# Designing a minibinder against a DUF86 domain-containing protein

The target was a DUF86 domain-containing protein from Campylobacterales.

Target sequence: MSNSLLCDKLQDILEAIEIVQNRTVSILTPDKFTDSDDGLVLFDSILMRLQTIGETLKSIEKSDSVFFAKFADSDIEGAIKLRDIISHHYADINPAIVFDICKNHLDQLKSKIQTMLNEACR

Starting binder sequence: MSPQLRRKTEALLQLLRKVVDEANPDTPDYVDDVFEFVKIILGSHAGEMTAEDRAEVQRRIDALDRQLRQ

Predicted complex (target, then binder):
């Protein structure tokens, strides 16, 4: 019963991570988020997807706490905390922070999500 | 620390400072979340810092924590 919904949530997270990565593959510096209107639109879209990832992870923590506890780590916690920051301090999030997340943290999160998918979706 | 890491570190500490400066008794939970987020991100870069860099960053975080508690 719970595995079908859990599996769907994890698939949604993986898809959101892949969208962020695909949209930022050509972004080589944080300044690219603010040097044009297209960059600003991209920056806002990345923040919204990051917020959704954290919201969905928090939803899993609440609905599937025993499963969640097996995989919880700093990558997962960071994503949930980032969602809270976006919700309260959207305008204060510096492009350098978002760039670092996209380039240096999403691969680790993606790998964790794939591991969780393998358990939940079997 | 590298110039890129210094830029990220300053951006994170600026975010934290602004959140602490704007904190009030009615909104404590997300201030704690920002502290934890900053510690997580900077912790992931600890291997790119000298012991002196890490101590300085920790001292700056601690000072903001003391400011919040005052």
């Amino acid at each position: 019963m719970s595995n079908s919904l859990l599996c769907d949530k994890l698939q949604d997270i993986l898809e959101a991570i892949e969208i962020v990565q695909n949209r930022t593959v050509s972004i080589l510096t944080p300044d690219k988020f603010t040097d044009s209107d297209d960059g600003l639109v991209l920056f806002d879209s990345i923040l919204m997807r990051l917020q959704t990832i954290g919201e969905t992870l928090k939803s899993i923590e609440k609905s599937d706490s025993v499963f969640f506890a097996k995989f919880a780590d700093s990558d997962i916690e960071g994503a949930i905390k980032l969602r809270d920051i976006i919700s309260h301090h959207y305008a204060d999030i510096n492009p350098a922070i978002v760039f670092d997340i996209c380039k240096n943290h999403l691969d680790q999160l993606k790998s964790k999500i794939q591991t969780m998918l393998n358990e939940a979706c079997r | 620390m590298s110039p890129q890491l210094r830029r990220k570190t300053e951006a994170l500490l600026q975010l934290l400072r602004k959140v602490v400066d704007e904190a009030n008794p009615d909104t404590p939970d997300y201030v704690d979340d920002v502290f934890e987020f900053v510690k997580i991100i900077l912790g992931s870069h600890a291997g790119e810092m000298t012991a002196e860099d890490r101590a300085e960053v920790q001292r700056r975080i601690d000072a903001l924590d003391r400011q919040l508690r005052q």

All structures and binding effects here were computed rather than measured, so experiments might tell a different story.

## The middle of binder helix 2 and the target's Asp100

Trial 1 put tryptophan in place of the binder's Phe37, which lay against the target's Gly78, Lys81, Leu82, Ile85 and Ile97. Computed binding went down sharply from the starting design, the initial reference. The binder could not be placed reliably on the target, leaving no contacts to explain the loss.

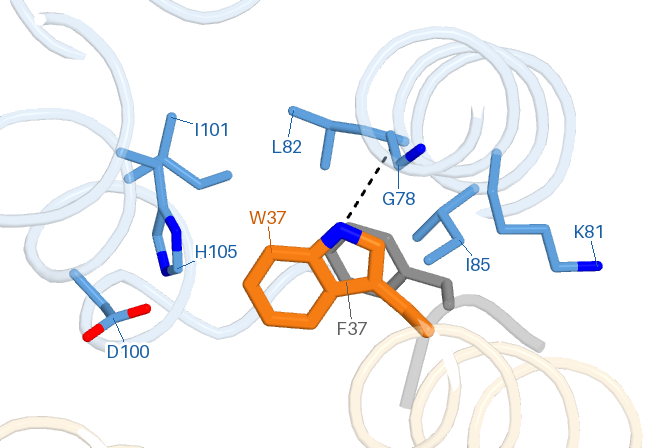
Tryptophan (orange) in place of Phe37 (gray), with target residues including Gly78, Lys81, Leu82 and Ile85 in blue. The close-ups each come from a single predicted structure, whose polar contacts are dashed; only those that persist from model to model count as bonds in the text.

Trial 2 combined serine in place of Lys8, a helix 1 residue salt-bridged to target Asp100, with methionine in place of Ile40, which touched target Ser74, Glu77 and Gly78. A large predicted gain made this the reference. Ser8 sat against target Ala96 and Asp100, Met40 retained Ser74 and Gly78, and binder Gln4 reached target Pro30 and Phe99. The helices may have settled more comfortably, though neither mutation could be credited alone.

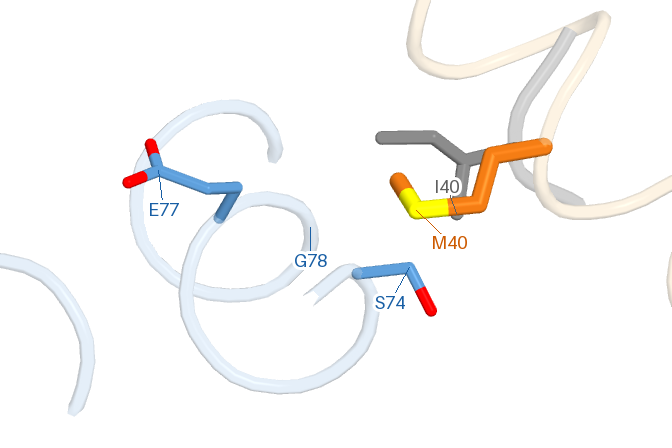
Methionine in place of Ile40, beside target Ser74, Glu77 and Gly78.

## Helix 1 and the polar rim

Trial 3 introduced leucine in place of both Arg7 and Glu22 on helix 1. Arg7 had touched target Pro30 and formed a salt bridge with Asp31, while Glu22 only grazed target His89. The design ranked lower than the reference. Leu7 merely brushed target Ala96, and Leu22 remained marginal. Losing the charge pair was a plausible cause.

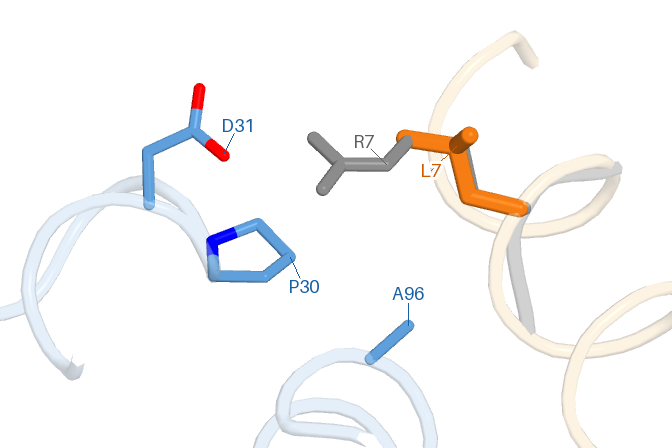
Leucine in place of Arg7, near target Pro30, Asp31 and Ala96.

In trial 4, arginine went in place of His45, a helix 2 residue that hydrogen-bonded to target Asp100 and His105 and rested against Asn104. The result was a predicted loss. Arg45 formed a salt bridge with Asp100 and kept Asn104, but the bond to His105 disappeared. The compact histidine ring apparently suited this polar patch better than a long, flexible cation.

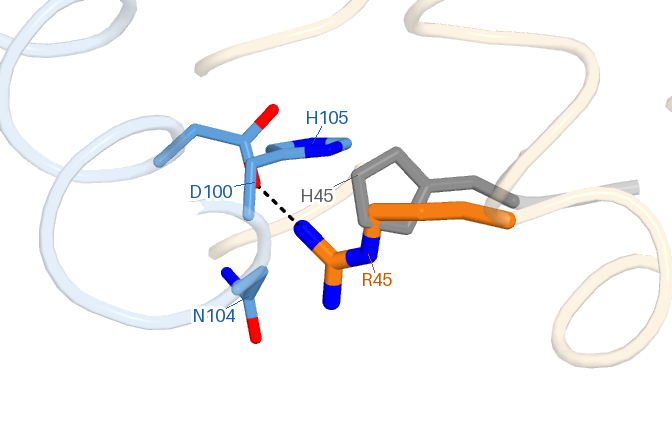
Arginine in place of His45, with target Asp100, Asn104 and His105.

Trial 5 tested tyrosine in place of Leu15, which lay on helix 1 against the target's Ile85 and Ile97. Computed binding dropped steeply. Tyr15 kept Ile85 but traded Ile97 for His89, and binder Val19 lost its own contact with that histidine. The large, polar-tipped ring probably fitted the hydrophobic surface poorly and crowded its neighbor.

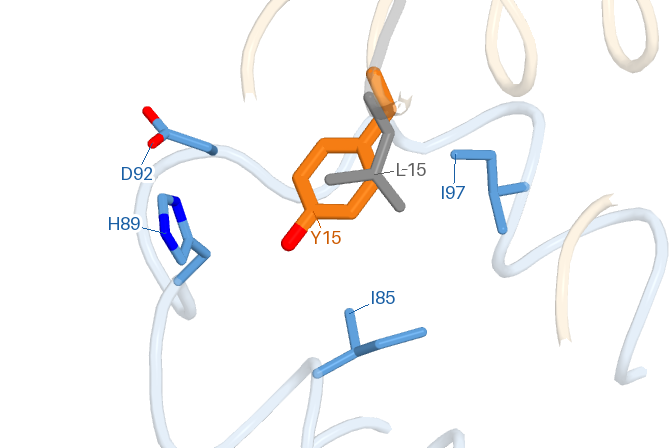
Tyrosine in place of Leu15, among target Ile85, His89, Asp92 and Ile97.

Trial 6 used methionine in place of Arg7 and tyrosine in place of Lys18, whose salt bridges went to target Asp31 and Asp92, respectively. It ranked far lower than the reference. Met7 still touched target Pro30 and Tyr18 leaned on His89, but both bridges were gone. As in trial 3, removing positive charge opposite an acidic residue may have contributed.

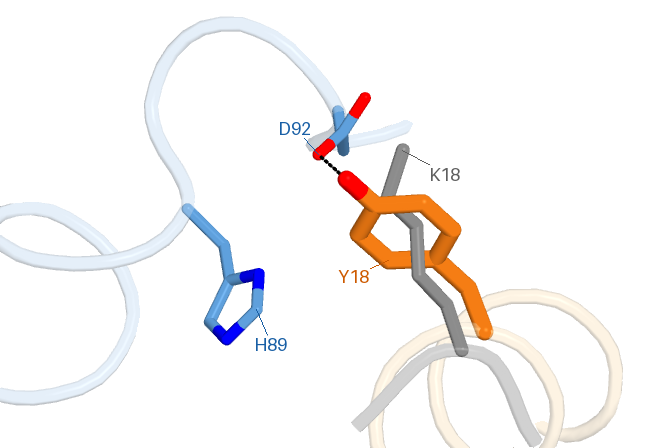
Tyrosine in place of Lys18, near target His89 and Asp92.

## Helix 2 between the target's Lys81 and His105

Trial 7 placed threonine in place of Glu36, which touched target Lys81 without a salt bridge. Computed binding was essentially unchanged, and the reference stayed. Thr36 made the same contact, suggesting that the negative charge had contributed little.

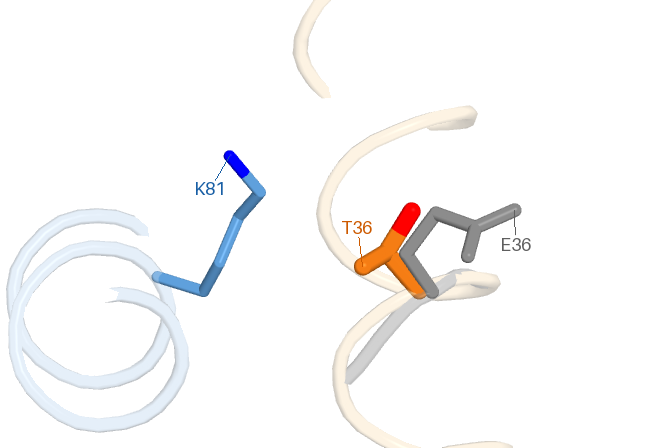
Threonine in place of Glu36, next to target Lys81.

Trial 8 returned to tryptophan in place of Phe37, now in the binder carrying Ser8 and Met40, where the phenylalanine touched target Gly78, Lys81, Leu82 and Ile85. Computed binding went up, and this became the reference. Trp37 retained those partners, reached Ile101 and hydrogen-bonded to the backbone of Gly78. The indole likely filled the site more fully while supplying a donor that phenylalanine lacks. The contrast with trial 1 suggested that the earlier mutations had helped accommodate it.

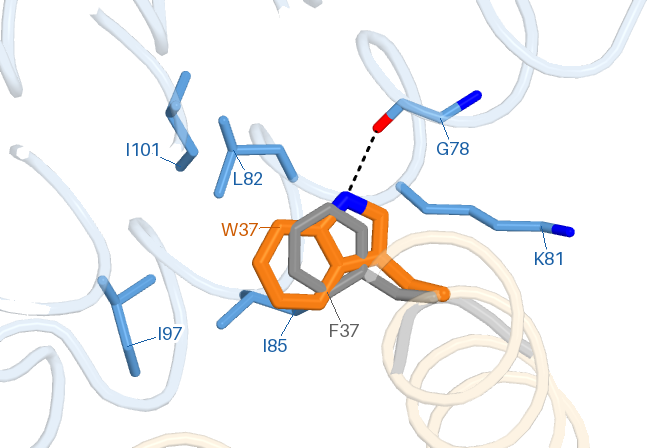
Tryptophan in place of Phe37, with target Gly78, Lys81, Leu82, Ile85, Ile97 and Ile101.

Trial 9 paired glutamine in place of Val19, which touched target His89, with asparagine in place of Ile41, which touched target His105. A large predicted loss followed. Gln19 hydrogen-bonded to His89 and Asn41 to target Asp100 and His105, but binder Leu15 lost target Ile85 and Asp92. The new bonds may not have repaid the cost of taking polar groups out of water and giving up hydrophobic contact.

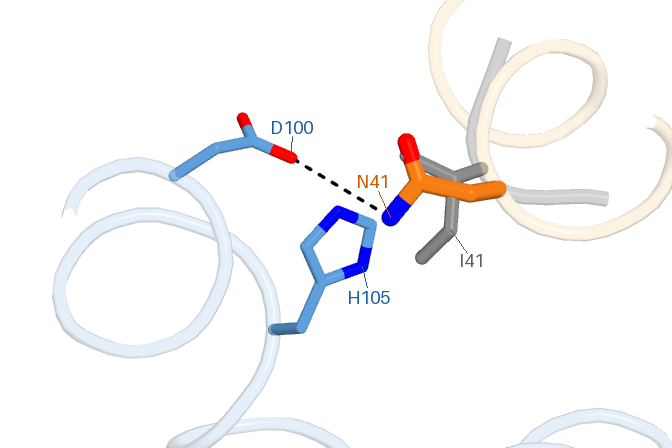
Asparagine in place of Ile41, beside target Asp100 and His105.

Trial 10 had glutamate in place of Asp33, which touched target Lys81 and sat near the like-charged Asp84, plus serine in place of Ile41, the neighbor of target His105. This design ranked far lower. Glu33 pressed directly against Asp84, while Ser41 scarcely reached Asp100 or His105. Charge repulsion, a gap left by the small serine, or both could have been responsible.

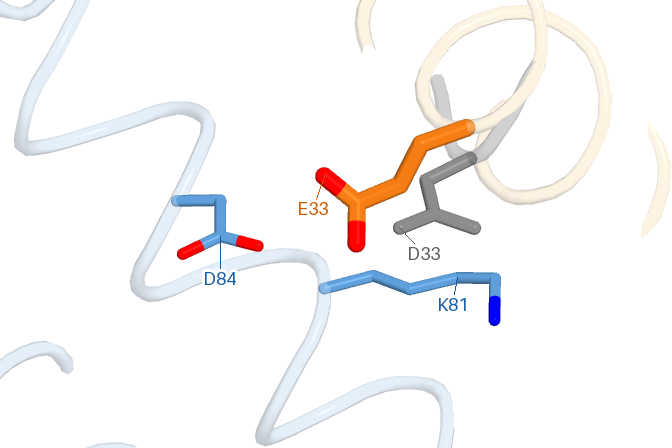
Glutamate in place of Asp33, near target Lys81 and Asp84.

## The face of helix 1 and the start of helix 2

Trial 11 brought leucine in place of Ser8, which touched target Ala96, and valine in place of Pro28, which had no stable target contact. The design ranked higher and became the reference. Leu8 lay against target Ile97 and Asp100, and binder Trp37 also reached Ile97. Extra hydrophobic cover there was a likely reason, although Val28, still without a stable contact, could have acted through the binder's fold.

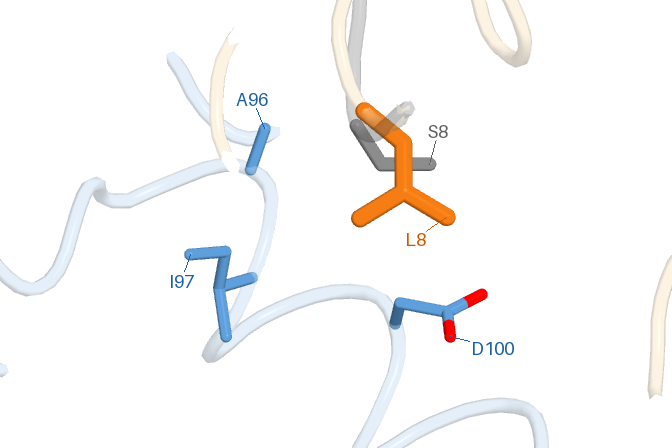
Leucine in place of Ser8, with target Ala96, Ile97 and Asp100.

Trial 12 tried isoleucine in place of Lys18, which by then touched target Asp92 without a salt bridge. There was no clear predicted change, so the reference was kept. Ile18 made the same contact, implying that this binder did not depend on the lysine's charge.

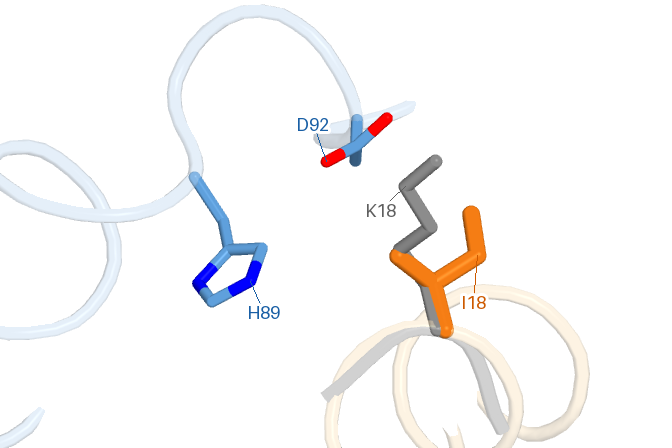
Isoleucine in place of Lys18, near target His89 and Asp92.

Trial 13 combined alanine in place of Asp33, beside target Lys81 and Asp84, with asparagine in place of Val34, which rested on target Ile85. Computed binding went down. Ala33 kept Lys81 and removed the like-charge pairing, while Asn34 still met Ile85. Setting a polar amide against that hydrophobic side chain may have outweighed any electrostatic relief.

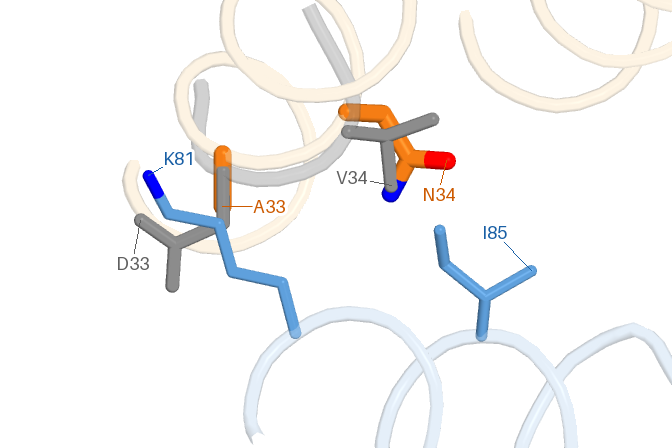
Alanine in place of Asp33 and asparagine in place of Val34, with target Lys81 and Ile85.

Trial 14 put serine in place of Leu8, which touched target Ile97 and Asp100, and threonine in place of Tyr30, which spanned target Asp84, Ile85, His88 and His89 and hydrogen-bonded to the last. The predicted loss was large. Ser8 gave up Ile97 for Ala96, and Thr30 reached only His88. Shrinking both side chains probably removed too much contact surface, though their shares could not be separated.

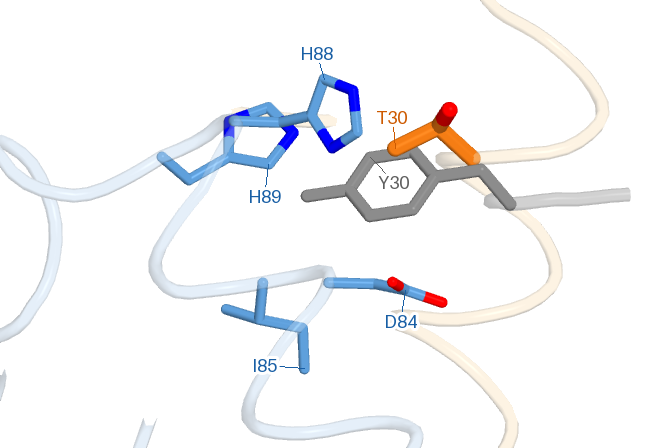
Threonine in place of Tyr30, beside target Asp84, Ile85, His88 and His89.

## Around the target's Asp100

Trial 15 tested leucine in place of Ile41, the helix 2 contact for target His105. It ranked about level with the reference and was not carried forward. Leu41 kept the contact. Together with trials 9 and 10, this suggested that hydrophobic bulk mattered here more than exact branching.

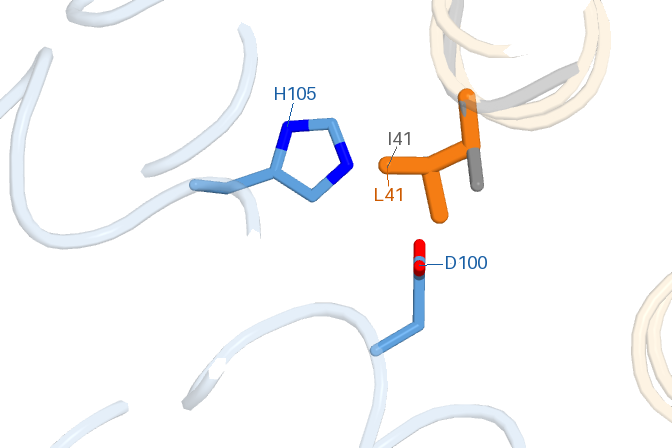
Leucine in place of Ile41, near target Asp100 and His105.

In trial 16, histidine stood in place of Leu8, which lay against target Ile97 and Asp100. Computed binding fell. His8 kept both partners and added a hydrogen bond to Asp100, while binder Arg7 lost target Ala96. The bond apparently did not compensate for a more polar, rigid side chain beside Ile97.

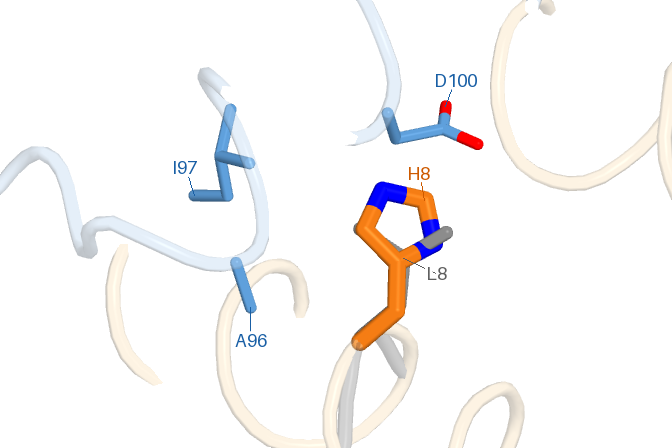
Histidine in place of Leu8, with target Ala96, Ile97 and Asp100.

Trial 17 joined phenylalanine in place of Leu8, beside target Ile97 and Asp100, with asparagine in place of His45, which hydrogen-bonded to that same aspartate. The pair ranked far lower. Phe8 retained leucine's partners, but binder Trp37 lost Ile97, and Asn45 only skimmed target Asp100 and Asn104. Both a poorly fitting ring and the missing hydrogen bond were plausible causes.

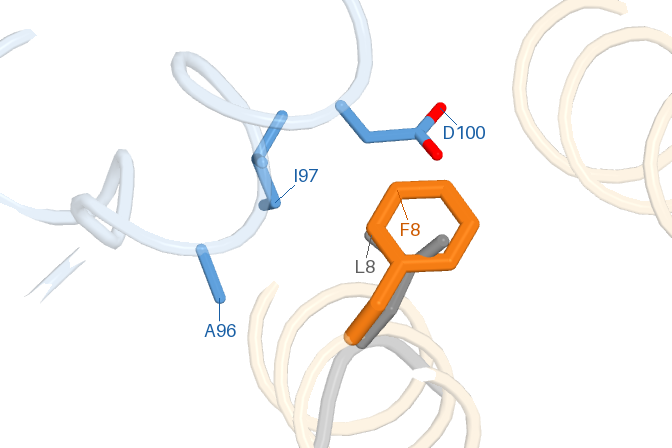
Phenylalanine in place of Leu8, near target Ala96, Ile97 and Asp100.

## Along the target from Ser74 to His89

Trial 18 used leucine in place of Met40, which touched target Ser74 and Gly78. Computed binding held steady, as did the reference. Leu40 kept only Ser74, so this residue's contact with Gly78 seemed dispensable.

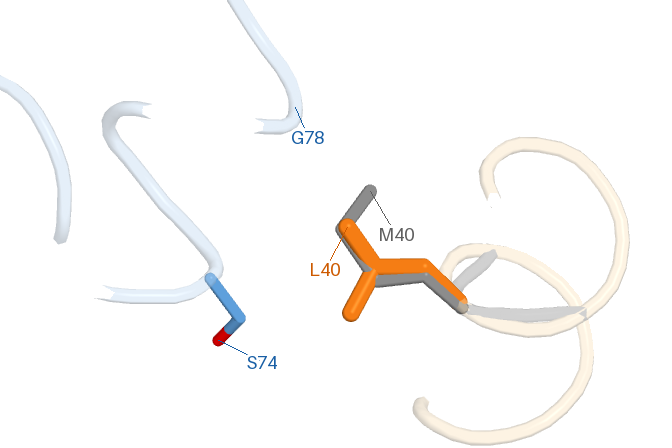
Leucine in place of Met40, beside target Ser74 and Gly78.

Trial 19 put leucine in place of Tyr30, which covered target Asp84, Ile85, His88 and His89, and asparagine in place of Asp33, beside target Lys81 and Asp84. It ranked about the same and was not adopted. Leu30 retained only Asp84 and His88, but Asn33 hydrogen-bonded to Asp84, and binder Glu36 formed a salt bridge with Lys81. Better electrostatics may have offset the lost tyrosine contacts.

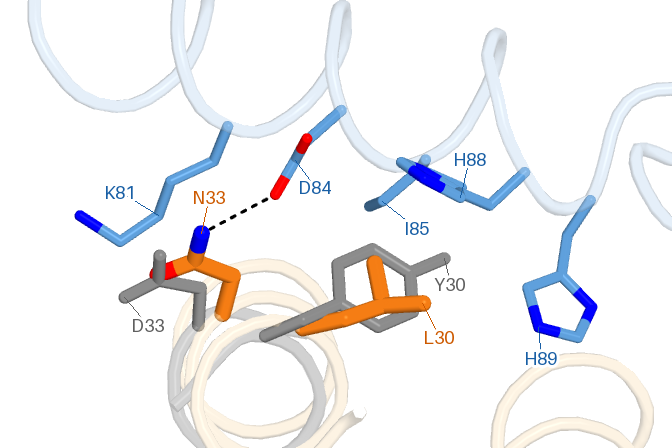
Leucine in place of Tyr30 and asparagine in place of Asp33, with target Lys81, Asp84, Ile85, His88 and His89.

## The complete interface

The best design came from trial 11 and carried Leu8, Val28, Trp37 and Met40. It ranked far higher than the starting binder, with a confidently predicted interface.

Final binder sequence: MSPQLRRLTEALLQLLRKVVDEANPDTVDYVDDVFEWVKMILGSHAGEMTAEDRAEVQRRIDALDRQLRQ

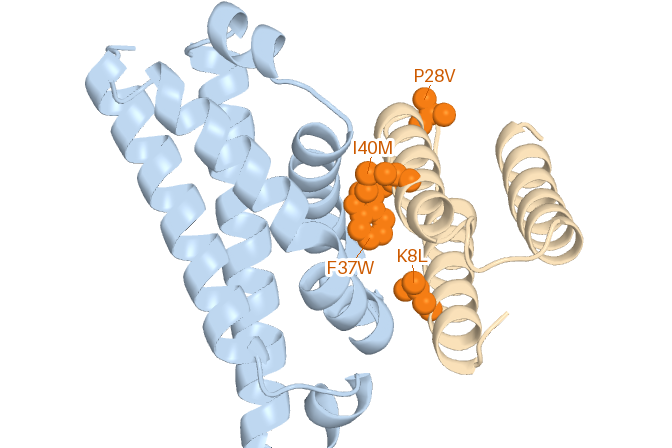
The final complex, with the target in pale blue, the binder in pale orange and the side chains that differ from the start as orange spheres.

## What this target wants from a binder

The predictions favored a hydrophobic center over the target's Ile85 and Ile97, supplied by binder Leu8, Leu12, Leu15, Val34 and Trp37. Tryptophan added reach and a bond to the target's Gly78 backbone, but helped only after positions 8 and 40 had changed. Binder position 41 accepted isoleucine or leucine against target His105.

At the rim, the predictions favored histidine at binder position 45 for target Asp100. Less certainly, since the evidence came from paired mutations, they favored Arg7 opposite target Asp31 and a sizable side chain at position 30 beside target His88. Binder positions 18, 36 and 40 each tolerated a substitution.

The predictions argued against rings at binder positions 8 and 15 and, more tentatively, against polar residues at 19, 34 and 41 or a longer acid facing target Asp84. A new hydrogen bond or salt bridge was no guarantee of a predicted gain, especially when it came at the expense of a good hydrophobic fit.